# Substitutions in a minibinder against a thioredoxin family protein

Target, a thioredoxin family protein from an Actinomycetes bacterium: MSTAPGRTVRVEILARRDCPSRDLAISLVDEAIFATGVPARVEMIDVVTEEQARRRRFLGSPSVRVDGRDVDPWADGRTDYSLSTRIYRTERGLAGGPDVGWIGAALVHAAELAAAGGT

Starting design, an 89-residue minibinder: MSRAERRRKWERLMEEFADYATRVLRKRNFRDREEFREYLWAQADVVLRYLKRASRQDPEMELPPDFDEDYFDELVEFVWRKYREARRR

Predicted structure:
Amino acid sequence: MSTAPGRTVRVEILARRDCPSRDLAISLVDEAIFATGVPARVEMIDVVTEEQARRRRFLGSPSVRVDGRDVDPWADGRTDYSLSTRIYRTERGLAGGPDVGWIGAALVHAAELAAAGGT
Amino acid sequence: MSRAERRRKWERLMEEFADYATRVLRKRNFRDREEFREYLWAQADVVLRYLKRASRQDPEMELPPDFDEDYFDELVEFVWRKYREARRR
């Protein structure tokens, strides 16, 4: 078994171009990375058309994914892809971005998977 | 802008980041200053993104135009001191 080189966790922030919560999503991702210490590469992805939303399985703006998986625990099984504004149900109420704790948990989980694969 | 005014705005920015870092890192423990420095340097891009965002939002806070590694290390020392003070409560 070969030892794989260290892998940087990938974080994707998907948003429509006029999303008013784009900066909020960036700040929540940055906070989660800063809190967890997990090395991560952050990519901004613009979703411009309804066809792109379907192809990318975009559940509304903004969306956050860690290694391709949506950080919202309520996202599982949803197929209502669109350019719509996404409203998140968090423990602190309704929000325009995912809970920072969900992002942090996803980062830690992704890092644990990378470490396990390298053993 | 005078050198003194530029210095004051940098100090305000350092205080802003120190408050943020103290909150976000409240559950972490660092053995010493060197471990804390390594942590911040490993995440320099996140730190810089925060500083730039805060500077854009408040004209009384400004990232120095000649920002370099010495400024970053000054920030590390400042935040380490504030982080230690906050956790002694």

The site comprised a target helix bearing S27, D30, E31, I33, F34, A35 and T36, and the loop that follows at G37. In the starting design, residues from the binder's first and second helices gathered around the target's F34, while binder arginines formed salt bridges with its D30 and E31. All structures and binding outcomes described here were computed, and none was measured. Each step made substitutions in the binder's parent sequence, meaning the best design up to that point.

## Step 1: E38R and L40M

Both substitutions lay in the second helix, where E38 had no steady contact with the target and L40 packed against target F34. The variant came out ahead in the prediction and became the parent sequence. M40 still touched F34, R38 made no lasting contact, and binder Y39 lost a hydrogen bond to the target's A35 backbone. These contacts did not explain the gain, and neither substitution could be credited alone.

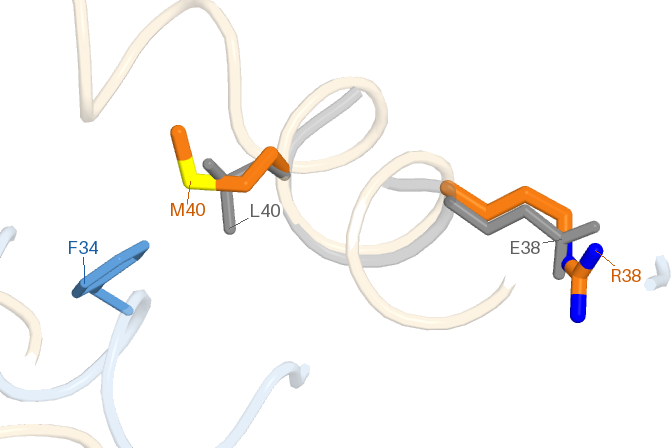
L40M and E38R are shown with target F34, with old side chains in gray, new ones in orange and target residues in blue. The close-ups each come from a single predicted structure, whose polar contacts are dashed; some don't hold up in repeat predictions, and the text doesn't count them.

## Step 2: V24M and Y39Q

V24, in the first helix, rested against target E31, F34 and A35. Y39, in the second, packed on F34 and G37 and hydrogen-bonded to their backbones. The pair ranked lower than the parent sequence. M24 lost A35, Q39 only grazed G37, and the salt bridge from binder R23 to target E31 disappeared. Losing the tyrosine's hold on the end of the target helix may have mattered, although the substitutions were not separated.

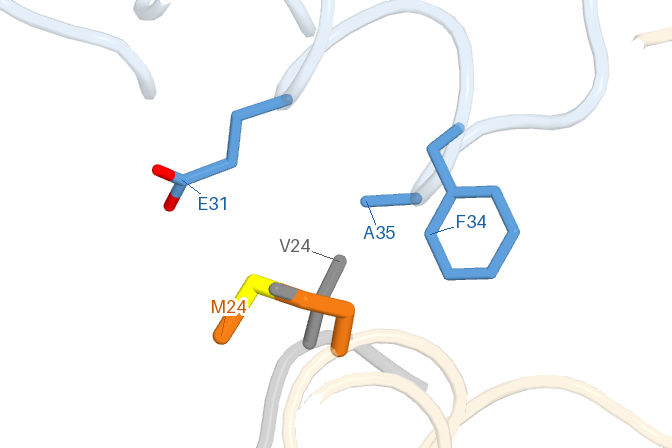
V24M is shown with target E31, F34 and A35.

## Step 3: Q43N

Q43, in the second helix, lay against target F34. Shortening it to asparagine put the design behind in the prediction. N43 still touched F34, and binder V46 gained contact with that ring, so the contacts offered no clear cause.

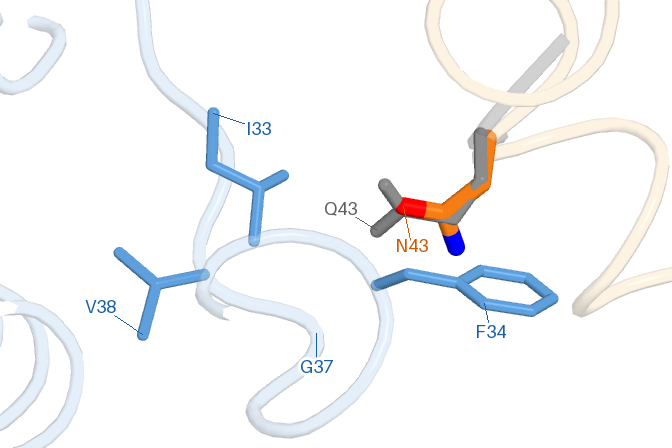
Q43N is shown with target I33, F34, G37 and V38.

## Step 4: Y39R

Arginine alone replaced Y39, which both packed against and hydrogen-bonded to target F34 and G37. This variant ranked lower. R39 kept the bond to the F34 backbone but lost the bond to G37 and the packing on both residues. A flexible, charged chain probably covered this surface less well than the aromatic ring.

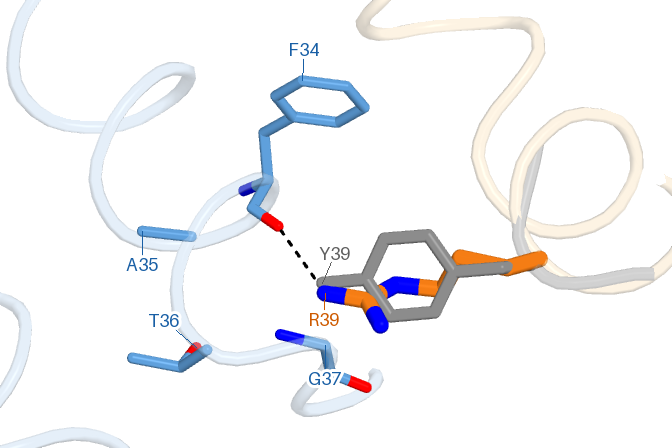
Y39R is shown with target F34, A35, T36 and G37.

## Step 5: Y50I

Y50, in the second helix, had no steady contact with the target. With isoleucine in its place, the design came out ahead in the prediction and became the new parent sequence. I50 packed against target D30 and F34. Binder V46 and V47 also gained contact with F34, and Q43 with G37. The compact hydrophobic side chain appeared to fit where tyrosine had not, letting the helix settle around the target's ring.

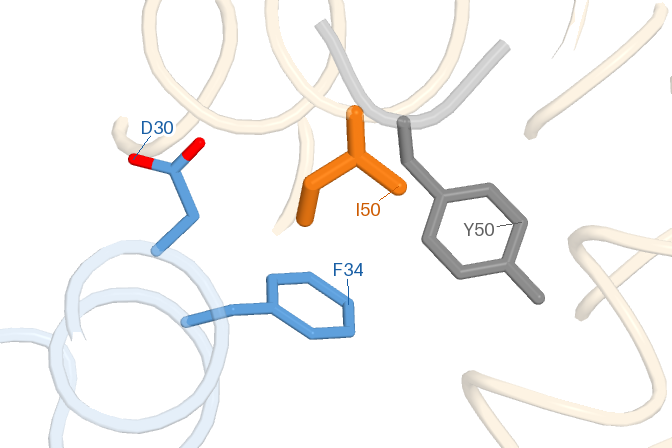
Y50I is shown with target D30 and F34.

## Step 6: Y39R

Y39R was tried again, now with I50 present. Here Y39 still hydrogen-bonded to the target's F34 and G37 backbones but packed only on G37. The variant ranked about level with the parent sequence, which was retained. R39 bonded to the backbones of F34 and A35. Tyrosine no longer packed on F34 in this background, so there may have been less to lose than in step 4.

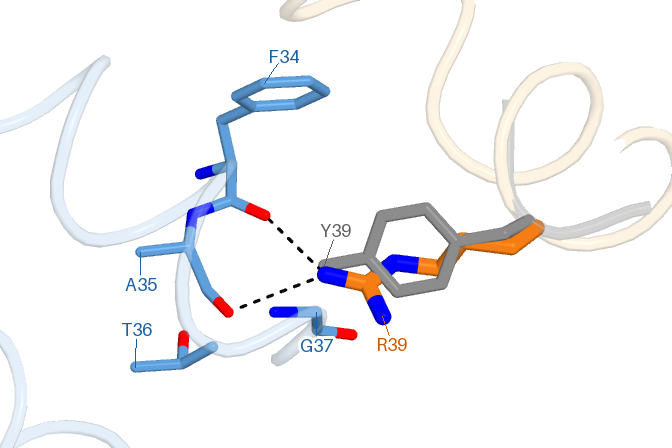
Y39R is shown in the I50 background with target F34, A35, T36 and G37.

## Step 7: V46A

V46, in the second helix, touched target D30, I33 and F34. Trimming it to alanine left the design behind in the prediction. A46 reached only I33, suggesting that valine's branches were needed to fill the space between these residues.

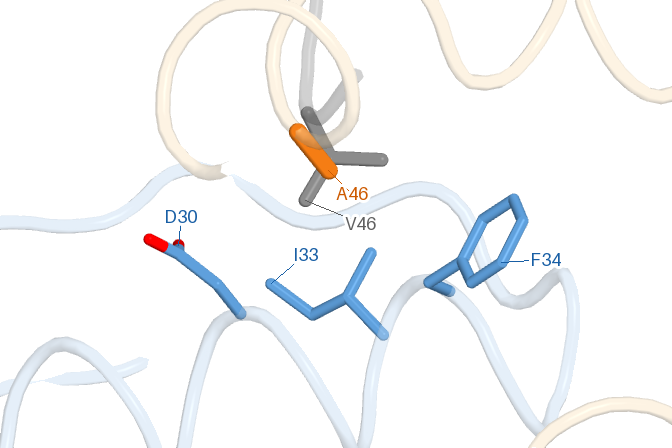
V46A is shown with target D30, I33 and F34.

## Step 8: M14K and I50K

Lysine replaced both M14, a first-helix residue with no steady target contact, and I50, which packed on target D30 and F34. The resulting design ranked lower. Neither lysine engaged the target consistently, despite the negative charge of D30, and binder V46 lost F34. Removal of the hydrophobic packing at position 50 was the likelier cause, though an effect of M14K could not be excluded.

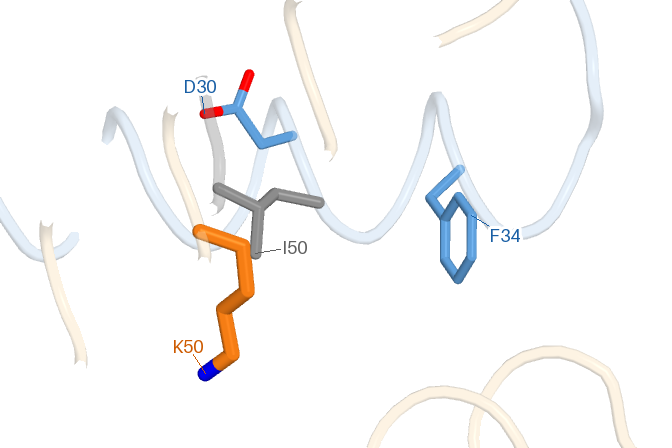
I50K is shown with target D30 and F34.

## Step 9: Q43H and R49Y

In the second helix, Q43 touched target F34 and G37, while R49 packed against target D30 and formed a salt bridge with it. The variant fell far behind in the prediction, and no reliable binding arrangement emerged. Tyrosine could not preserve the charge pair, and histidine may have fitted poorly beside F34, but their contributions remained unresolved.

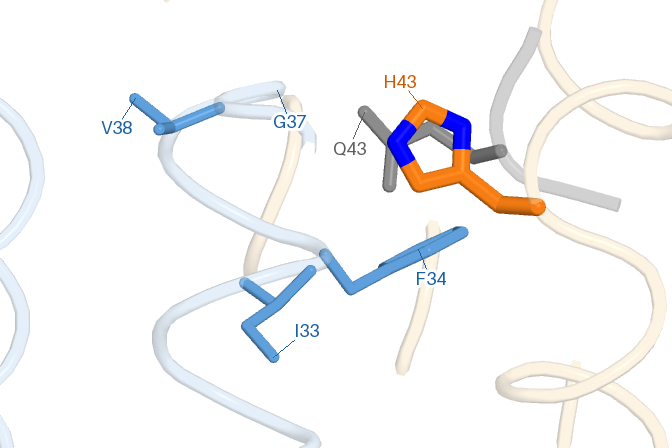
Q43H is shown with target I33, F34, G37 and V38.

## Step 10: F17Q and V46E

F17, in the first helix, packed against target F34, and V46 contacted D30, I33 and F34. Together the substitutions ranked far lower, and the binder could not be placed with confidence. Both put polar groups into a largely hydrophobic cluster, and E46 would also have brought a negative charge near D30. Either could have disrupted the interface.

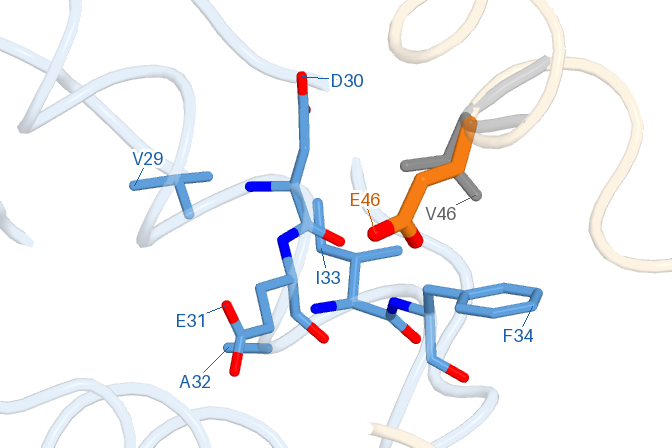
V46E is shown laid onto the parent sequence's pose, with target residues including D30, I33 and F34.

## Step 11: V24F and V46Y

Aromatic residues replaced two valines that flanked target F34, with V24 also touching E31 and A35, and V46 also touching D30 and I33. This design came out far behind in the prediction, and its position on the target was uncertain. One or both rings were probably too bulky for the space that valine had occupied.

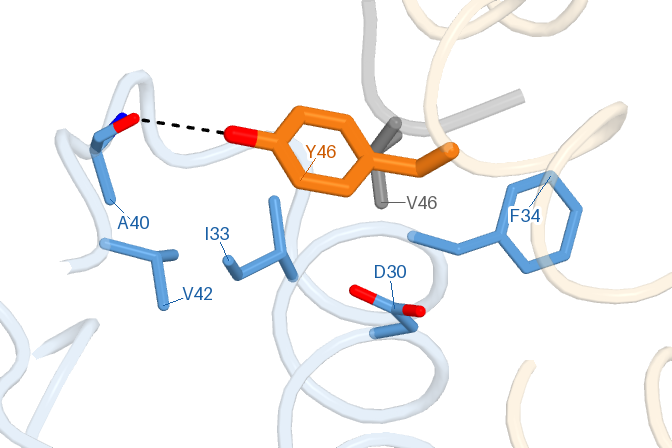
V46Y is shown with target D30, I33, F34, A40 and V42.

## Step 12: F17Y and Q43G

Both F17 and Q43 lay against target F34, and Q43 also reached G37. The variant ranked far below the parent sequence and yielded no dependable pose. Glycine removed a contacting side chain and tends to destabilize helices, while tyrosine added a hydroxyl near a hydrophobic contact. Either was a plausible cause.

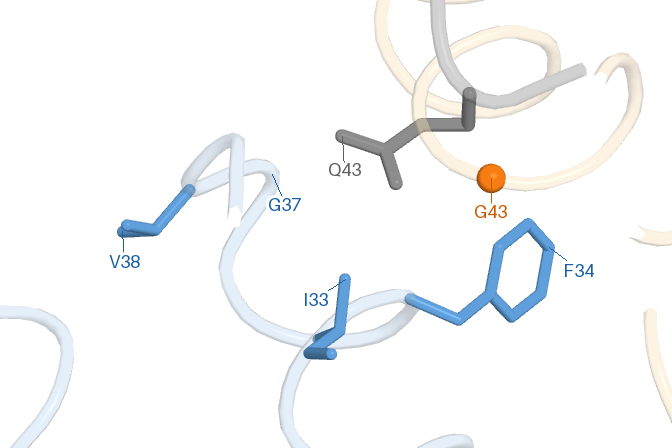
Q43G is shown laid onto the parent sequence's pose, with target I33, F34, G37 and V38.

## Step 13: R23S

R23, in the first helix, formed a salt bridge with target E31. Serine left the ranking essentially unchanged, and the parent sequence was kept. S23 made no steady target contact, so the bridge apparently contributed little, as is common for charge pairs exposed to water.

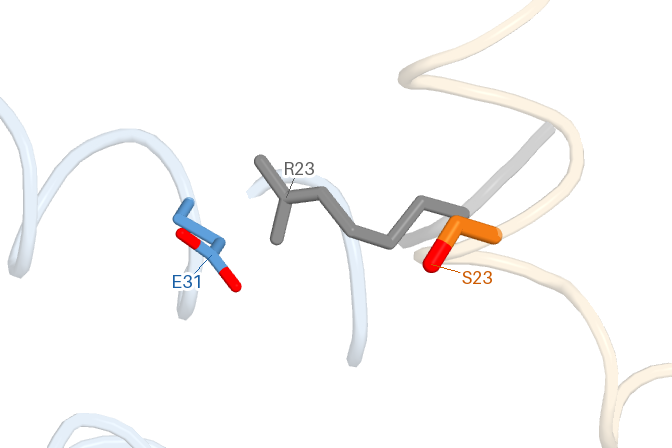
R23S is shown with target E31.

## Step 14: I50L

I50, which packed on target D30 and F34, was exchanged for its isomer leucine. The design ranked lower. L50 touched the same residues, but across the interface binder R23 lost its salt bridge, R28 lost its bond to the target's A35 backbone, and Y20 gained a hydrogen bond to target E31. The different branching may have shifted how the binder sat.

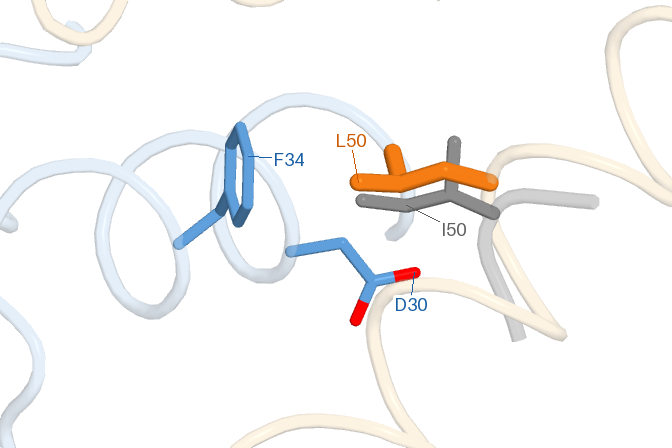
I50L is shown with target D30 and F34.

## Step 15: V24I and I50Q

V24 contacted target E31, F34 and A35, and I50 contacted D30 and F34. Substituting both put the design behind in the prediction. I24 preserved valine's contacts, whereas Q50 kept only D30, and several contacts elsewhere lapsed. The loss of hydrophobic packing on F34 was a likely contributor, although I50Q was not tested alone.

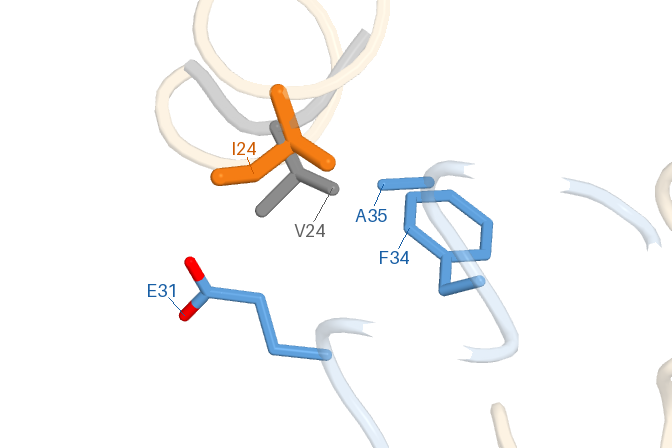
V24I is shown with target E31, F34 and A35.

## Step 16: V24L and R53F

V24 sat against target E31, F34 and A35. R53, in the second helix, packed on target S27 and D30 and formed a salt bridge with D30. The variant ranked much lower. F53 touched the target's D23 and S27 but lost D30, L24 lost A35, and binder Y20 came away from F34. An uncharged ring probably suited this acidic patch poorly, but V24L may have shared responsibility.

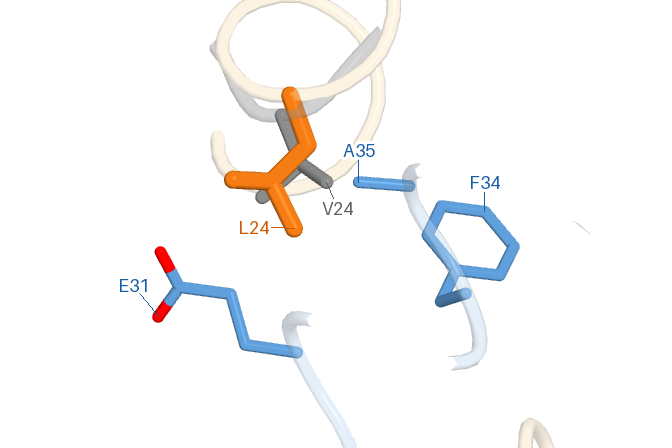
V24L is shown with target E31, F34 and A35.

## Step 17: R23K

Lysine replaced R23, the salt-bridge partner of target E31, conserving the positive charge. The variant came out neither ahead nor behind in the prediction and was not adopted. K23 made no lasting contact with the target. As with serine, the bridge appeared dispensable.

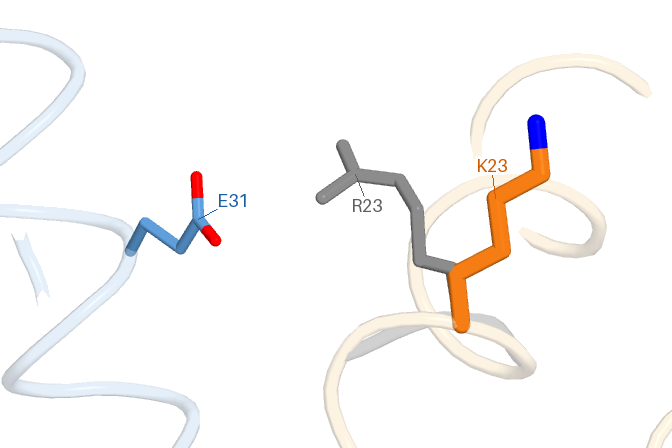
R23K is shown with target E31.

## Step 18: L25N

L25, in the first helix, packed against target F34. Asparagine at this position ranked lower. N25 merely brushed F34 and A35, binder V46 lost F34, and Y39 lost its bond to the target's G37 backbone. The polar side chain seemed to loosen the hydrophobic enclosure around the ring.

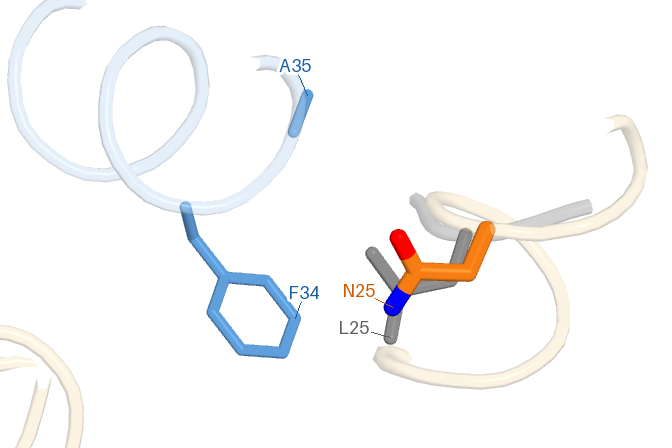
L25N is shown with target F34 and A35.

## Step 19: V24R

Arginine replaced V24, which touched target E31, F34 and A35. The design ranked about even with the parent sequence, which remained in place. R24 packed on E31 and F34 and took over the E31 salt bridge from binder R23, while both it and R28 lost contact with A35. Its long aliphatic stem and new charge pair may have offset those losses.

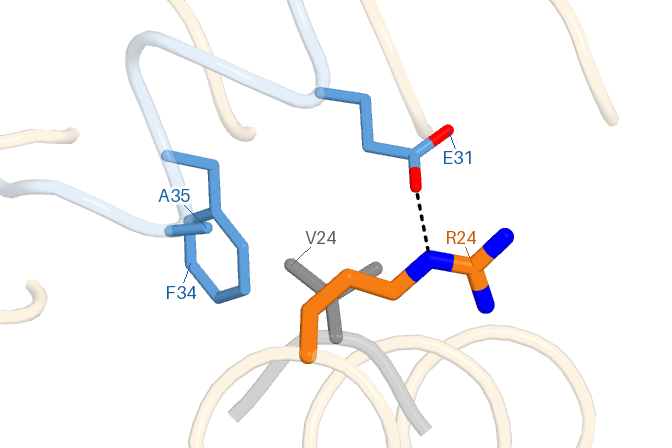
V24R is shown with target E31, F34 and A35.

## What the predictions favored

The best design was the product of step 5 and carried E38R, L40M and Y50I. It ranked higher than the starting design, and its interface was predicted with confidence.

Final sequence: MSRAERRRKWERLMEEFADYATRVLRKRNFRDREEFRRYMWAQADVVLRILKRASRQDPEMELPPDFDEDYFDELVEFVWRKYREARRR

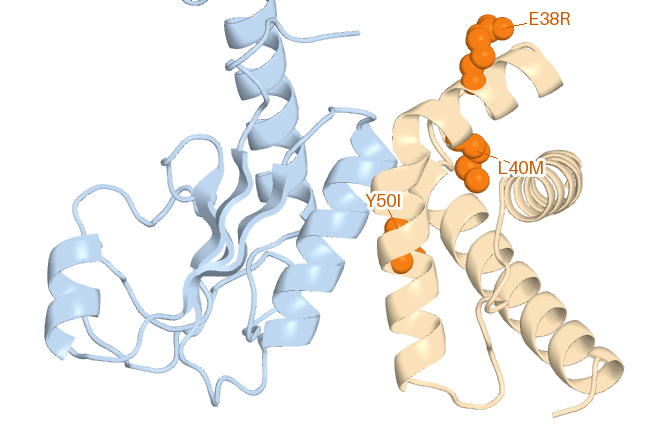
The final complex is shown with the target in pale blue, the binder in pale orange and the side chains that differ from the start as orange spheres.

The predictions favored a close, largely hydrophobic enclosure of target F34, formed by binder F17, Y20, A21, V24, L25, M40, Q43, V46, V47 and I50. Shape mattered alongside hydrophobicity: isoleucine at position 50 outranked tyrosine and leucine, valine at 46 outranked alanine, and glutamine at 43 outranked asparagine. Position 25 preferred leucine to a polar replacement.

Around this core, the favored design paired binder R49 and R53 with target D30. Variants lacking either arginine ranked far lower, although each carried a second substitution. The bridge to target E31 appeared optional, and arginine was tolerated at position 24 and, with I50 present, at position 39, where it still hydrogen-bonded to the target backbone.

The predictions argued against shrinking the side chains at 43 and 46 or making position 25 polar. On the weaker evidence of paired substitutions, they also disfavored polar residues at 17, 46 and 50, aromatic bulk at 24 and 46, and loss of the positive charges facing target D30.